# Swapping side chains on an antibody against a winged helix-turn-helix protein

The surface this binder covers is a patch of helices and loops, with a little strand, on a winged helix-turn-helix domain-containing protein from Micrococcales. The binder is an antibody Fv with a heavy and a light chain. All structures and outcomes here are computed predictions, untested by experiment.

Target sequence: MPEDTTLHVGRCVLDPVARELTCDGEPVQLSPRELQLAHLLMSHADRVVTRREALEAVWGSAARENVLDVYIRYLRARLGADAIATARGIGYRFLG

Starting design: VH: QVQLQESGPGLVAPSQSLSITCTVSGFSLSKNEMNWVRQPPGKGLEWLGMINAYEFTFYNSALKSRLSISKDNSKSQVFLKMNSLHTDDTARYYCAREYNSERFYWGQGTTLTVSS VL: DIVLTQSPASLSASVGETVTITCRASGNILDILAWYQQKQGKSPQLLVYSSSNLADGVPSRFSGSGSGTQYSLKINSLQPEDFGSYYCQHSLDLPATFGGGTKLEIK

Backbone model:
Amino acid sequence: MPEDTTLHVGRCVLDPVARELTCDGEPVQLSPRELQLAHLLMSHADRVVTRREALEAVWGSAARENVLDVYIRYLRARLGADAIATARGIGYRFLG
Amino acid sequence: QVQLQESGPGLVAPSQSLSITCTVSGFSLSKNEMNWVRQPPGKGLEWLGMINAYEFTFYNSALKSRLSISKDNSKSQVFLKMNSLHTDDTARYYCAREYNSERFYWGQGTTLTVSS
Amino acid sequence: DIVLTQSPASLSASVGETVTITCRASGNILDILAWYQQKQGKSPQLLVYSSSNLADGVPSRFSGSGSGTQYSLKINSLQPEDFGSYYCQHSLDLPATFGGGTKLEIK
Repeated sequence: MPEDTTLHVGRCVLDPVARELTCDGEPVQLSPRELQLAHLLMSHADRVVTRREALEAVWGSAARENVLDVYIRYLRARLGADAIATARGIGYRFLG
Repeated sequence: QVQLQESGPGLVAPSQSLSITCTVSGFSLSKNEMNWVRQPPGKGLEWLGMINAYEFTFYNSALKSRLSISKDNSKSQVFLKMNSLHTDDTARYYCAREYNSERFYWGQGTTLTVSS
Repeated sequence: DIVLTQSPASLSASVGETVTITCRASGNILDILAWYQQKQGKSPQLLVYSSSNLADGVPSRFSGSGSGTQYSLKINSLQPEDFGSYYCQHSLDLPATFGGGTKLEIK
């Protein structure tokens, strides 16, 4: 039996199998890496995801840390500035 | 020490299916992203798709309906399948290890000819 | 999709000359651009990653530079073994895309 794959956080619903994100019922177009990052953050929306954890899951263990920060900006541009909270010095939390 | 070796059928008729195996050593598939790229004779490089450490797959949108990538971590093997072959699919096919989303390390490639 | 526009498509130069190959990206790739050399009948071999980092074993006459959307590969003091094809590549996001290639011929 497959795990429940549909994620509901705030305004946003992600179906990772269909690779479809909607927020307020409207489709949101994401690049593949944006989708992977959104999926990770939404899967752990009950906590802050650390910068290292997010970077390793999406890009790899030695990838440059500024890549994560840029992709968080990309997600905020698509979803709204308040969709993702920064926990300064720690990481990010998806709010939706 | 890191090695990637592709093996495939060499010659296939149109409308049939391609299956190519990439066998790797010197690193763990469970922690690495693997890519497939092809190069038609005398032409440039075309990305086909990738499989990440968590078996999430992404494909070239023009070829997506015909492609399937999978892997077996315990055998250190990555698989490329392509259905409904055309003569245009004649190319050298490479697997490549992607390191930190910034560079590829390539196998030697295997040639596929699609011909009646 | 990020399109990489590589120029020139072909280039002819003499041993000892300096040549420059350019690669322009259609969007920001965060300086994550690689250069590969491909000899006839061989697989591509990494020369440069992340715009300017020389891969292990690559001669210092090769150098990469650039930022934003404009990148270059420079070969100083061209040697006979440098002929072949050169490709730029982006892989930060997907699809990974390649420049169209530059065939370098030695006079």

Numbering runs sequentially along each chain, without an antibody numbering scheme. Binder residues are marked heavy or light, and unmarked residues belong to the target. Each trial alters the template, meaning the best design so far, and is compared with it.

## Trial 1: light L94Y

Light L94, in CDR-L3, rests against the target's P32. Does changing it to tyrosine weaken or strengthen binding?

Result: It strengthens predicted binding greatly, and the swap enters the template. The tyrosine keeps P32 and also lies against R33, hydrogen-bonding to it. An aromatic ring probably suits both the proline ring and the flat end of arginine. Contacts shift elsewhere too, with heavy Y54 and heavy F56 reaching H39.

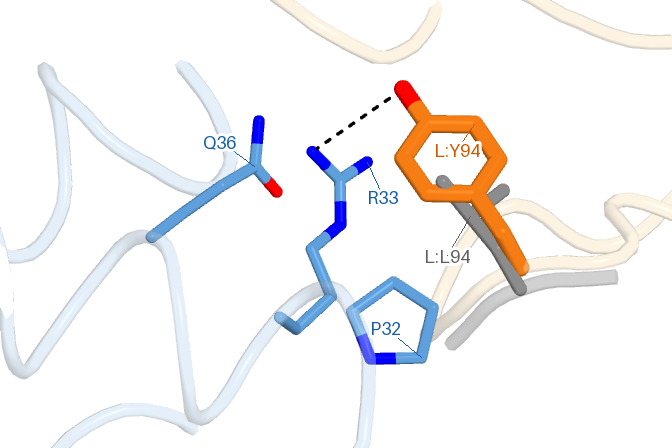
Light L94Y beside P32, R33 and Q36, with the old side chain gray, the new one orange and the target's residues blue. Throughout, dashed lines are the polar contacts of just the one model drawn; the description keeps to bonds found in a majority of the models.

## Trial 2: light N53K

Light N53, in CDR-L2, only grazes A62. Would lysine here hurt how the binder sticks?

Result: Yes, it is predicted to hurt, so the template stands. The lysine finds no stable partner, while light I32 loses W59 and light Y49 loses A62. Positive charge may be unwelcome on a surface bearing R33 and R64, but the contacts show no direct repulsion.

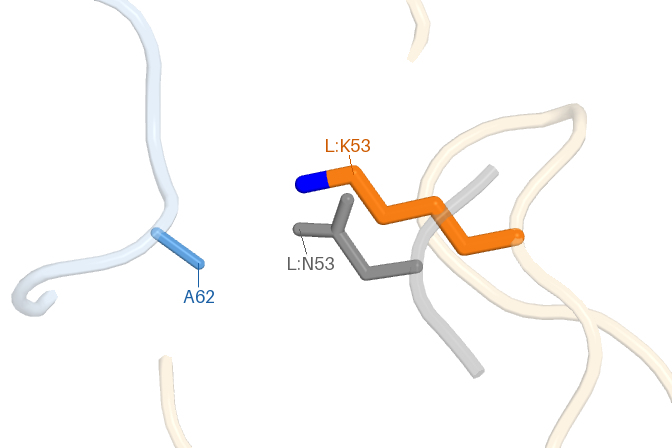
Light N53K near the target's A62.

## Trial 3: heavy F56Y

Heavy F56, in CDR-H2, lies against P16, R19, L35 and H39. Would a tyrosine variant bind more weakly than the template, or more strongly?

Result: Probably neither; the predictions are roughly equal, and phenylalanine stays. Tyrosine keeps the same neighbours and adds a hydrogen bond to H39. That bond may only repay the cost of taking the hydroxyl out of water.

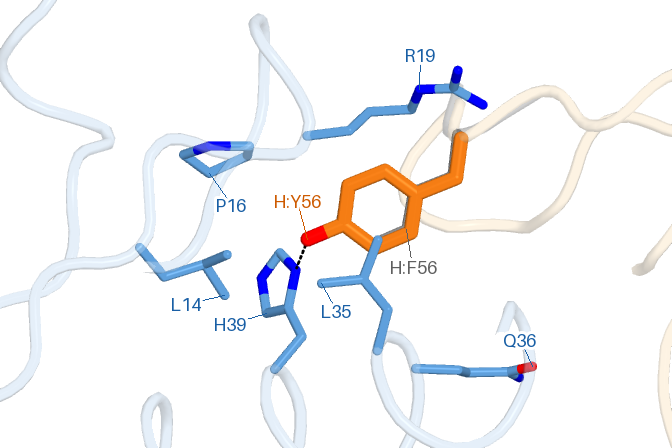
Heavy F56Y among P16, R19, L35 and H39.

## Trial 4: light I32F and light Y94W

Light I32, in CDR-L1, touches W59 and V67. Light Y94 sits against P32 and R33 and hydrogen-bonds to the latter. Does enlarging both, to phenylalanine and tryptophan, weaken or strengthen binding?

Result: Neither; predicted binding is steady, and the template is unchanged. Light F32 keeps the old contacts and adds R64. Light W94 still covers P32 and R33 but lacks the hydrogen bond. Both sites seem to accept large rings, although a gain at one could hide a loss at the other.

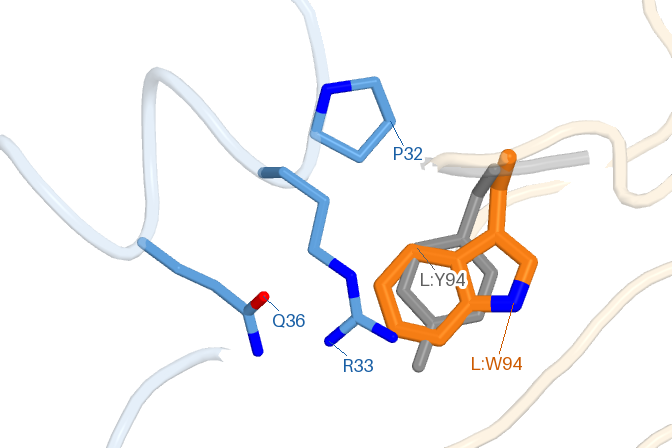
Light Y94W beside P32, R33 and Q36.

## Trial 5: light D93S and light Y94W

Light D93, in CDR-L3, hydrogen-bonds to S31, Y71 and the backbone of R33, and nestles against R33 and Y71. Next door, light Y94 engages P32 and R33. Would serine and tryptophan, respectively, hurt binding?

Result: Yes, they are predicted to hurt badly, and neither is kept. The binder's position becomes too uncertain to read contacts from. Since tryptophan was tolerated in trial 4, suspicion falls on losing the aspartate, though this pair cannot separate the effects.

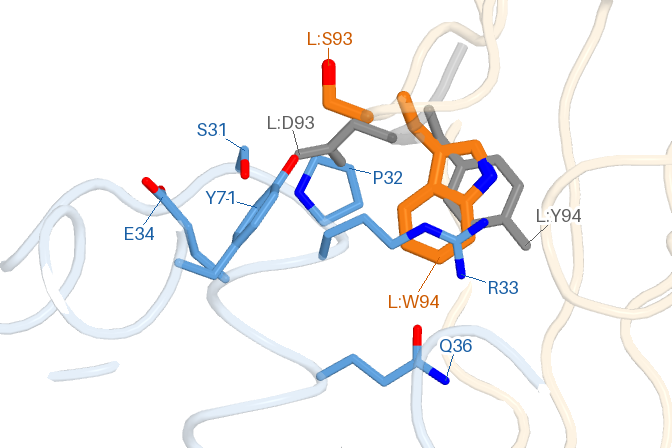
Light D93S and light Y94W with S31, P32, R33 and Y71.

## Trial 6: light I32P

Light I32 presses on the hydrophobic side chains of W59 and V67. Would a proline variant bind more weakly or more strongly?

Result: Far more weakly, the prediction says, so isoleucine stays. Proline holds no lasting contact with the target, and nearby light L30 loses V67. Proline probably lacks the reach of isoleucine or phenylalanine, and its constrained backbone may reshape the loop.

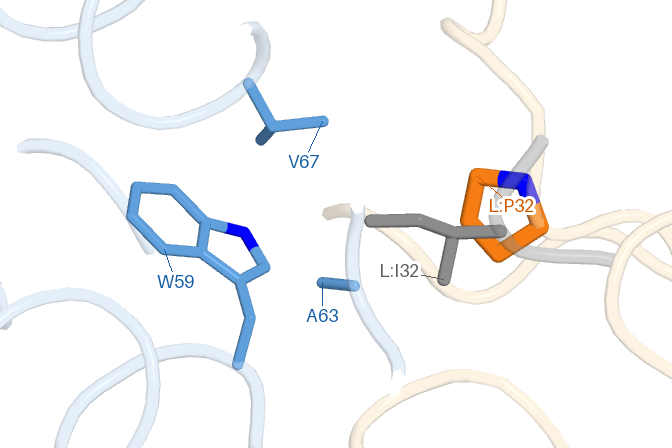
Light I32P near W59, A63 and V67.

## Trial 7: heavy F56W and heavy F104S

Heavy F56 contacts P16, R19, L35 and H39, while heavy F104, in CDR-H3, has no regular partner on the target. Does replacing them with tryptophan and serine, respectively, weaken or strengthen binding?

Result: It strengthens predicted binding, and both swaps join the template. Heavy W56 keeps the old neighbours, reaches Q36 and hydrogen-bonds to the backbone of P16. Heavy S104 stays off the target, and heavy E98 loses its salt bridge to R33. The larger ring plausibly fills its site better, but the serine could act indirectly, so the credit belongs to the pair.

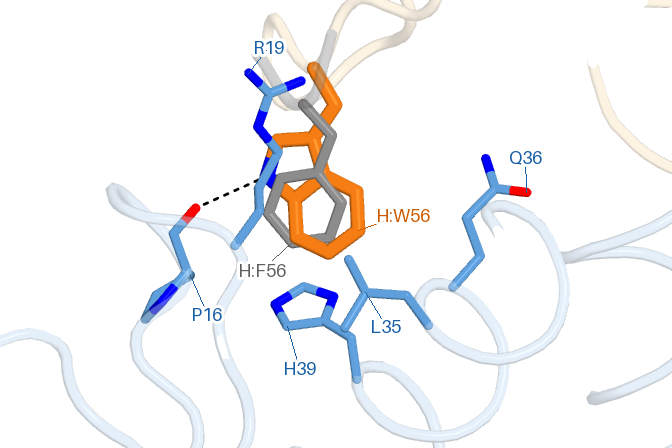
Heavy F56W among P16, R19, L35, Q36 and H39.

## Trial 8: heavy E102A

Heavy E102, in CDR-H3, makes no sustained contact with the target. Would trimming it to alanine hurt binding?

Result: No, it is predicted to help, and the swap is carried forward. Alanine does not engage the target either, but heavy N100 now settles against G60 and hydrogen-bonds to the backbone of S61 and A62. Removing the glutamate may let CDR-H3 sit better against that target loop.

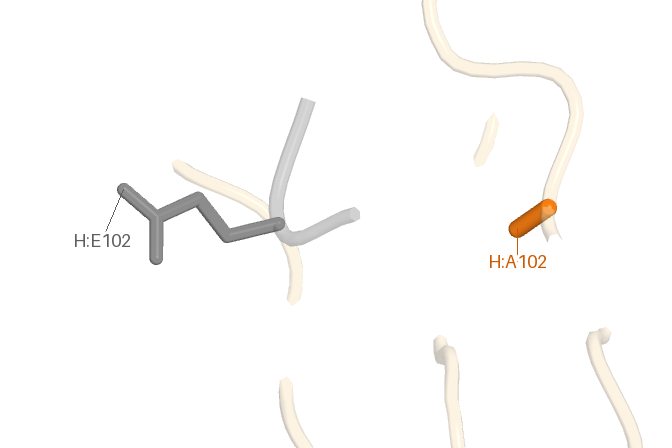
Heavy E102A, with the old binder laid onto the new pose and no target residue close enough to draw.

## Trial 9: light Y94K

Light Y94 covers P32 and R33 and hydrogen-bonds to the arginine. Would a lysine variant bind more weakly or more strongly?

Result: Much more weakly, by the prediction, and tyrosine remains. Lysine still touches P32 but brings its positive charge close to that of R33. Repulsion and the missing ring probably outweigh the salt bridge that heavy E33 gains with R33. Heavy N100 also lets go of the loop from G60 to A62.

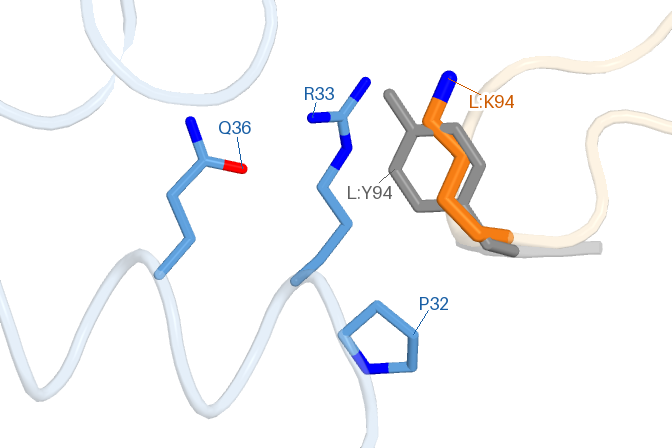
Light Y94K beside P32, R33 and Q36.

## Trial 10: heavy Y54W and light S50D

Heavy Y54, in CDR-H2, leans on H39, and light S50, in CDR-L2, touches A62. Does changing them to tryptophan and aspartate, respectively, weaken or strengthen binding?

Result: It weakens predicted binding, so both are dropped. Heavy W54 keeps H39, while light D50 trades A62 for a hydrogen bond to S61. Heavy N100 loses its hold on that same loop. The aspartate may displace it, but neither swap is tested alone.

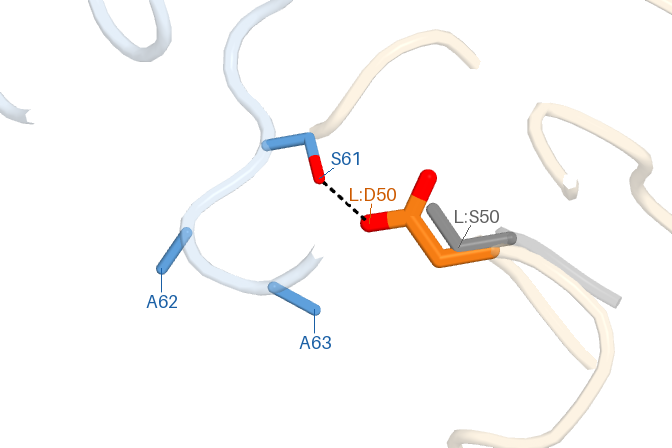
Light S50D beside S61, A62 and A63.

## Trial 11: heavy N100Q

Heavy N100, in CDR-H3, touches G60 and hydrogen-bonds to the backbone of S61 and A62. Would the longer glutamine hurt binding?

Result: No, the prediction shows no real effect, and asparagine stays. Glutamine preserves these contacts and adds a further hydrogen bond to S61. The neutral amide they share seems to matter more than its exact reach.

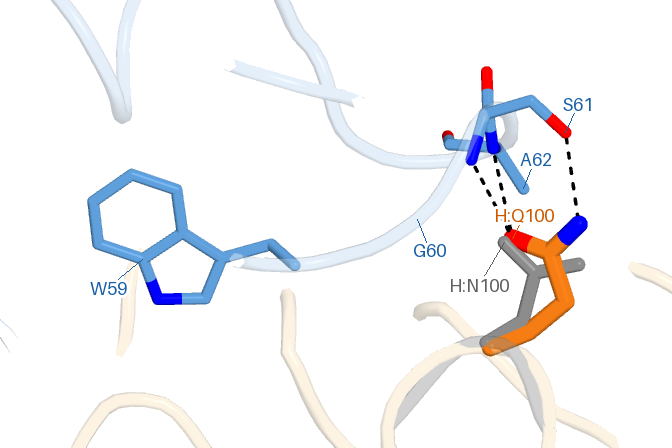
Heavy N100Q along W59, G60, S61 and A62.

## Trial 12: light D93A

Light D93 ties together S31, Y71 and the backbone of R33 through hydrogen bonds. Would an alanine variant bind more weakly or more strongly?

Result: Far more weakly, in the prediction, so the aspartate is retained. Alanine merely brushes R33 and Y71, and the hydrogen bonds are gone. This lone swap supports the suspicion from trial 5. A carboxylate probably fits because it accepts bonds from hydroxyls and from exposed backbone NH groups near the start of a helix.

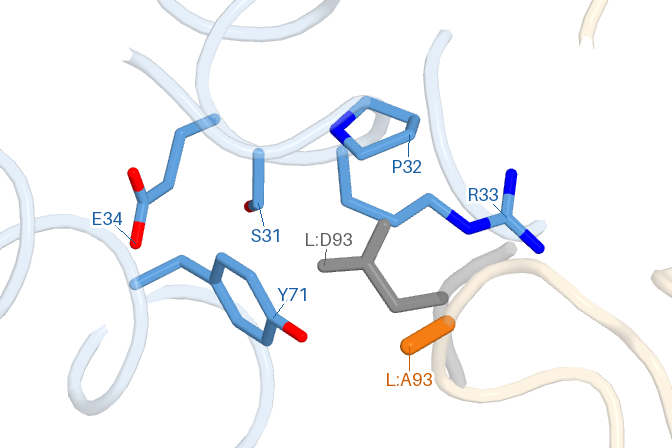
Light D93A near S31, R33, E34 and Y71.

## Trial 13: heavy F58W

Heavy F58, in CDR-H2, rests on P32. Does tryptophan here weaken or strengthen binding?

Result: Neither; predicted binding holds level, and the template stands. The larger ring adds Q36, and heavy E98 regains its salt bridge to R33. These additions do not explain the flat outcome, but phenylalanine may already cover P32 well enough.

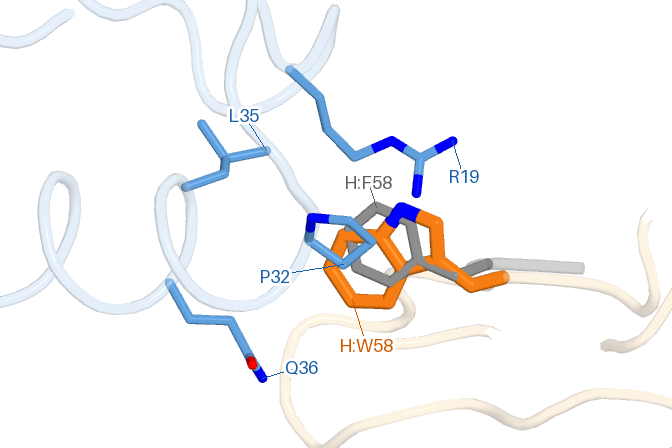
Heavy F58W near R19, P32, L35 and Q36.

## Trial 14: heavy N100L

Heavy N100 lies by G60, with hydrogen bonds to the backbone of S61 and A62. Would leucine, similar in size but nonpolar, hurt binding?

Result: Yes, it is predicted to hurt and is not kept. Leucine turns to W59, and neighbouring heavy S101 loses its hydrogen bonds to R33 and the backbone of W59. The hydrophobic contact apparently cannot replace what an amide offers this loop.

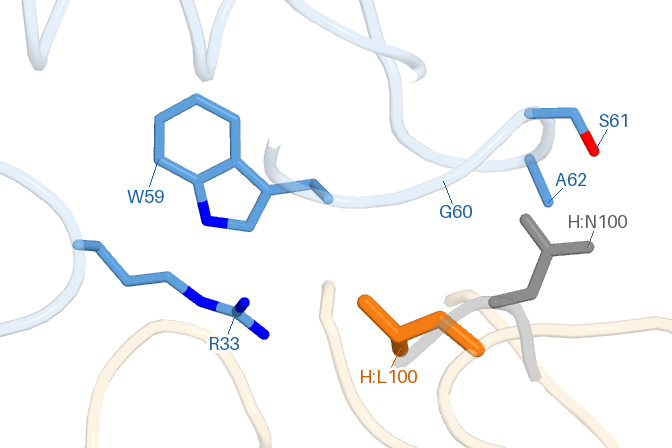
Heavy N100L with R33, W59, G60, S61 and A62.

## Trial 15: light L30M

Light L30, in CDR-L1, sits on V67 and V70. Would a methionine variant bind more weakly or more strongly?

Result: Probably neither; the two are predicted to be about equal, and leucine stays. Methionine also reaches Y71, but light I32 loses V67. Either hydrophobic side chain seems adequate for this face of the helix.

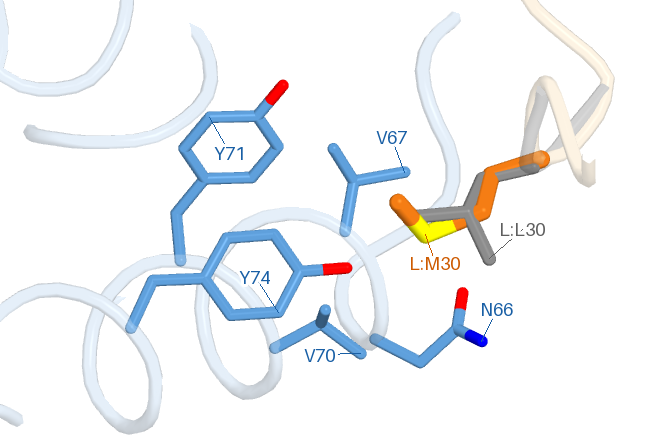
Light L30M against V67, V70 and Y71.

## Trial 16: heavy N100E

The amide of heavy N100 sits at G60 and bonds to the backbone of S61 and A62. Does glutamate in its place weaken or strengthen binding?

Result: It weakens predicted binding, leaving the template as it is. Glutamate hardly reaches S61, and heavy S101 again loses its bonds to R33 and W59. Glutamine has nearly the same shape and was tolerated, so the likely cause is the negative charge or the loss of a hydrogen-bond donor for backbone carbonyls.

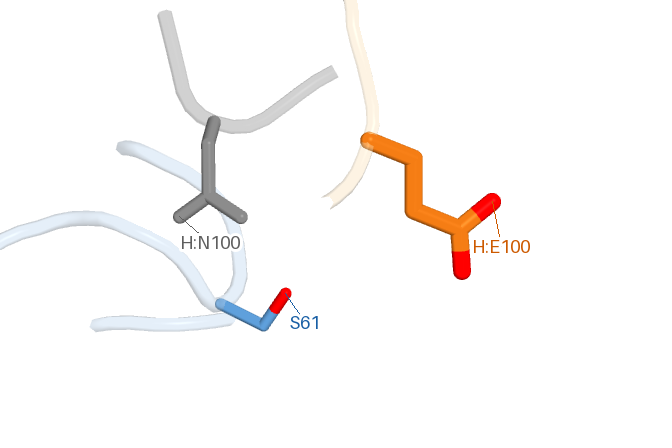
Heavy N100E near S61, with the old binder laid onto the new pose.

## The resulting design

The best design overall is the template from trial 8, carrying light L94Y, heavy F56W, heavy F104S and heavy E102A. It is predicted to bind far better than the starting design, and its interface is modelled with confidence.

Final design: VH: QVQLQESGPGLVAPSQSLSITCTVSGFSLSKNEMNWVRQPPGKGLEWLGMINAYEWTFYNSALKSRLSISKDNSKSQVFLKMNSLHTDDTARYYCAREYNSARSYWGQGTTLTVSS VL: DIVLTQSPASLSASVGETVTITCRASGNILDILAWYQQKQGKSPQLLVYSSSNLADGVPSRFSGSGSGTQYSLKINSLQPEDFGSYYCQHSLDYPATFGGGTKLEIK

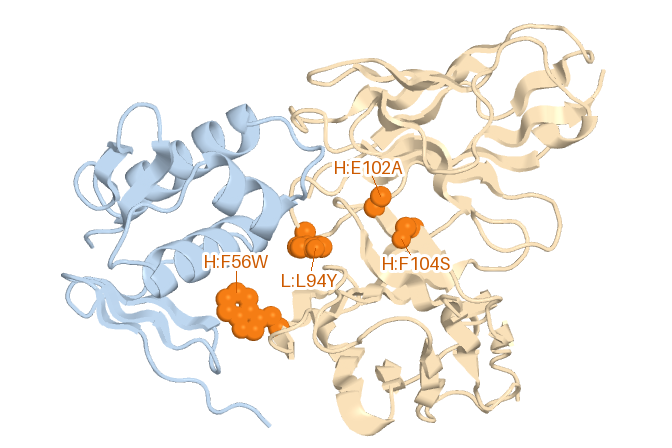
The whole final complex, with the target pale blue, the binder pale orange and the side chains that differ from the start as orange spheres.

## What this target wants

The predictions favor a binder centred on R33, with CDR-L3 carrying much of the interface. Light 93 should be aspartate, bonding to S31, Y71 and the backbone of R33. Light 94 should be aromatic, with tyrosine the best supported, to cover P32 and R33.

Around that centre, they favor hydrophobic side chains at light 30 and light 32 for W59, V67 and V70, and a neutral amide at heavy 100 for the loop from G60 to A62. Rings suit heavy 56 and heavy 58, with tryptophan at heavy 56 favored alongside serine at heavy 104. Alanine beats glutamate at heavy 102, although neither holds the target.

The predictions argue against removing the light 93 carboxylate, and against lysine at light 94 or light 53, proline at light 32, leucine or glutamate at heavy 100, and heavy Y54W paired with light S50D. An added contact is no guarantee of better predicted binding, so judge each swap also by what happens to its neighbours.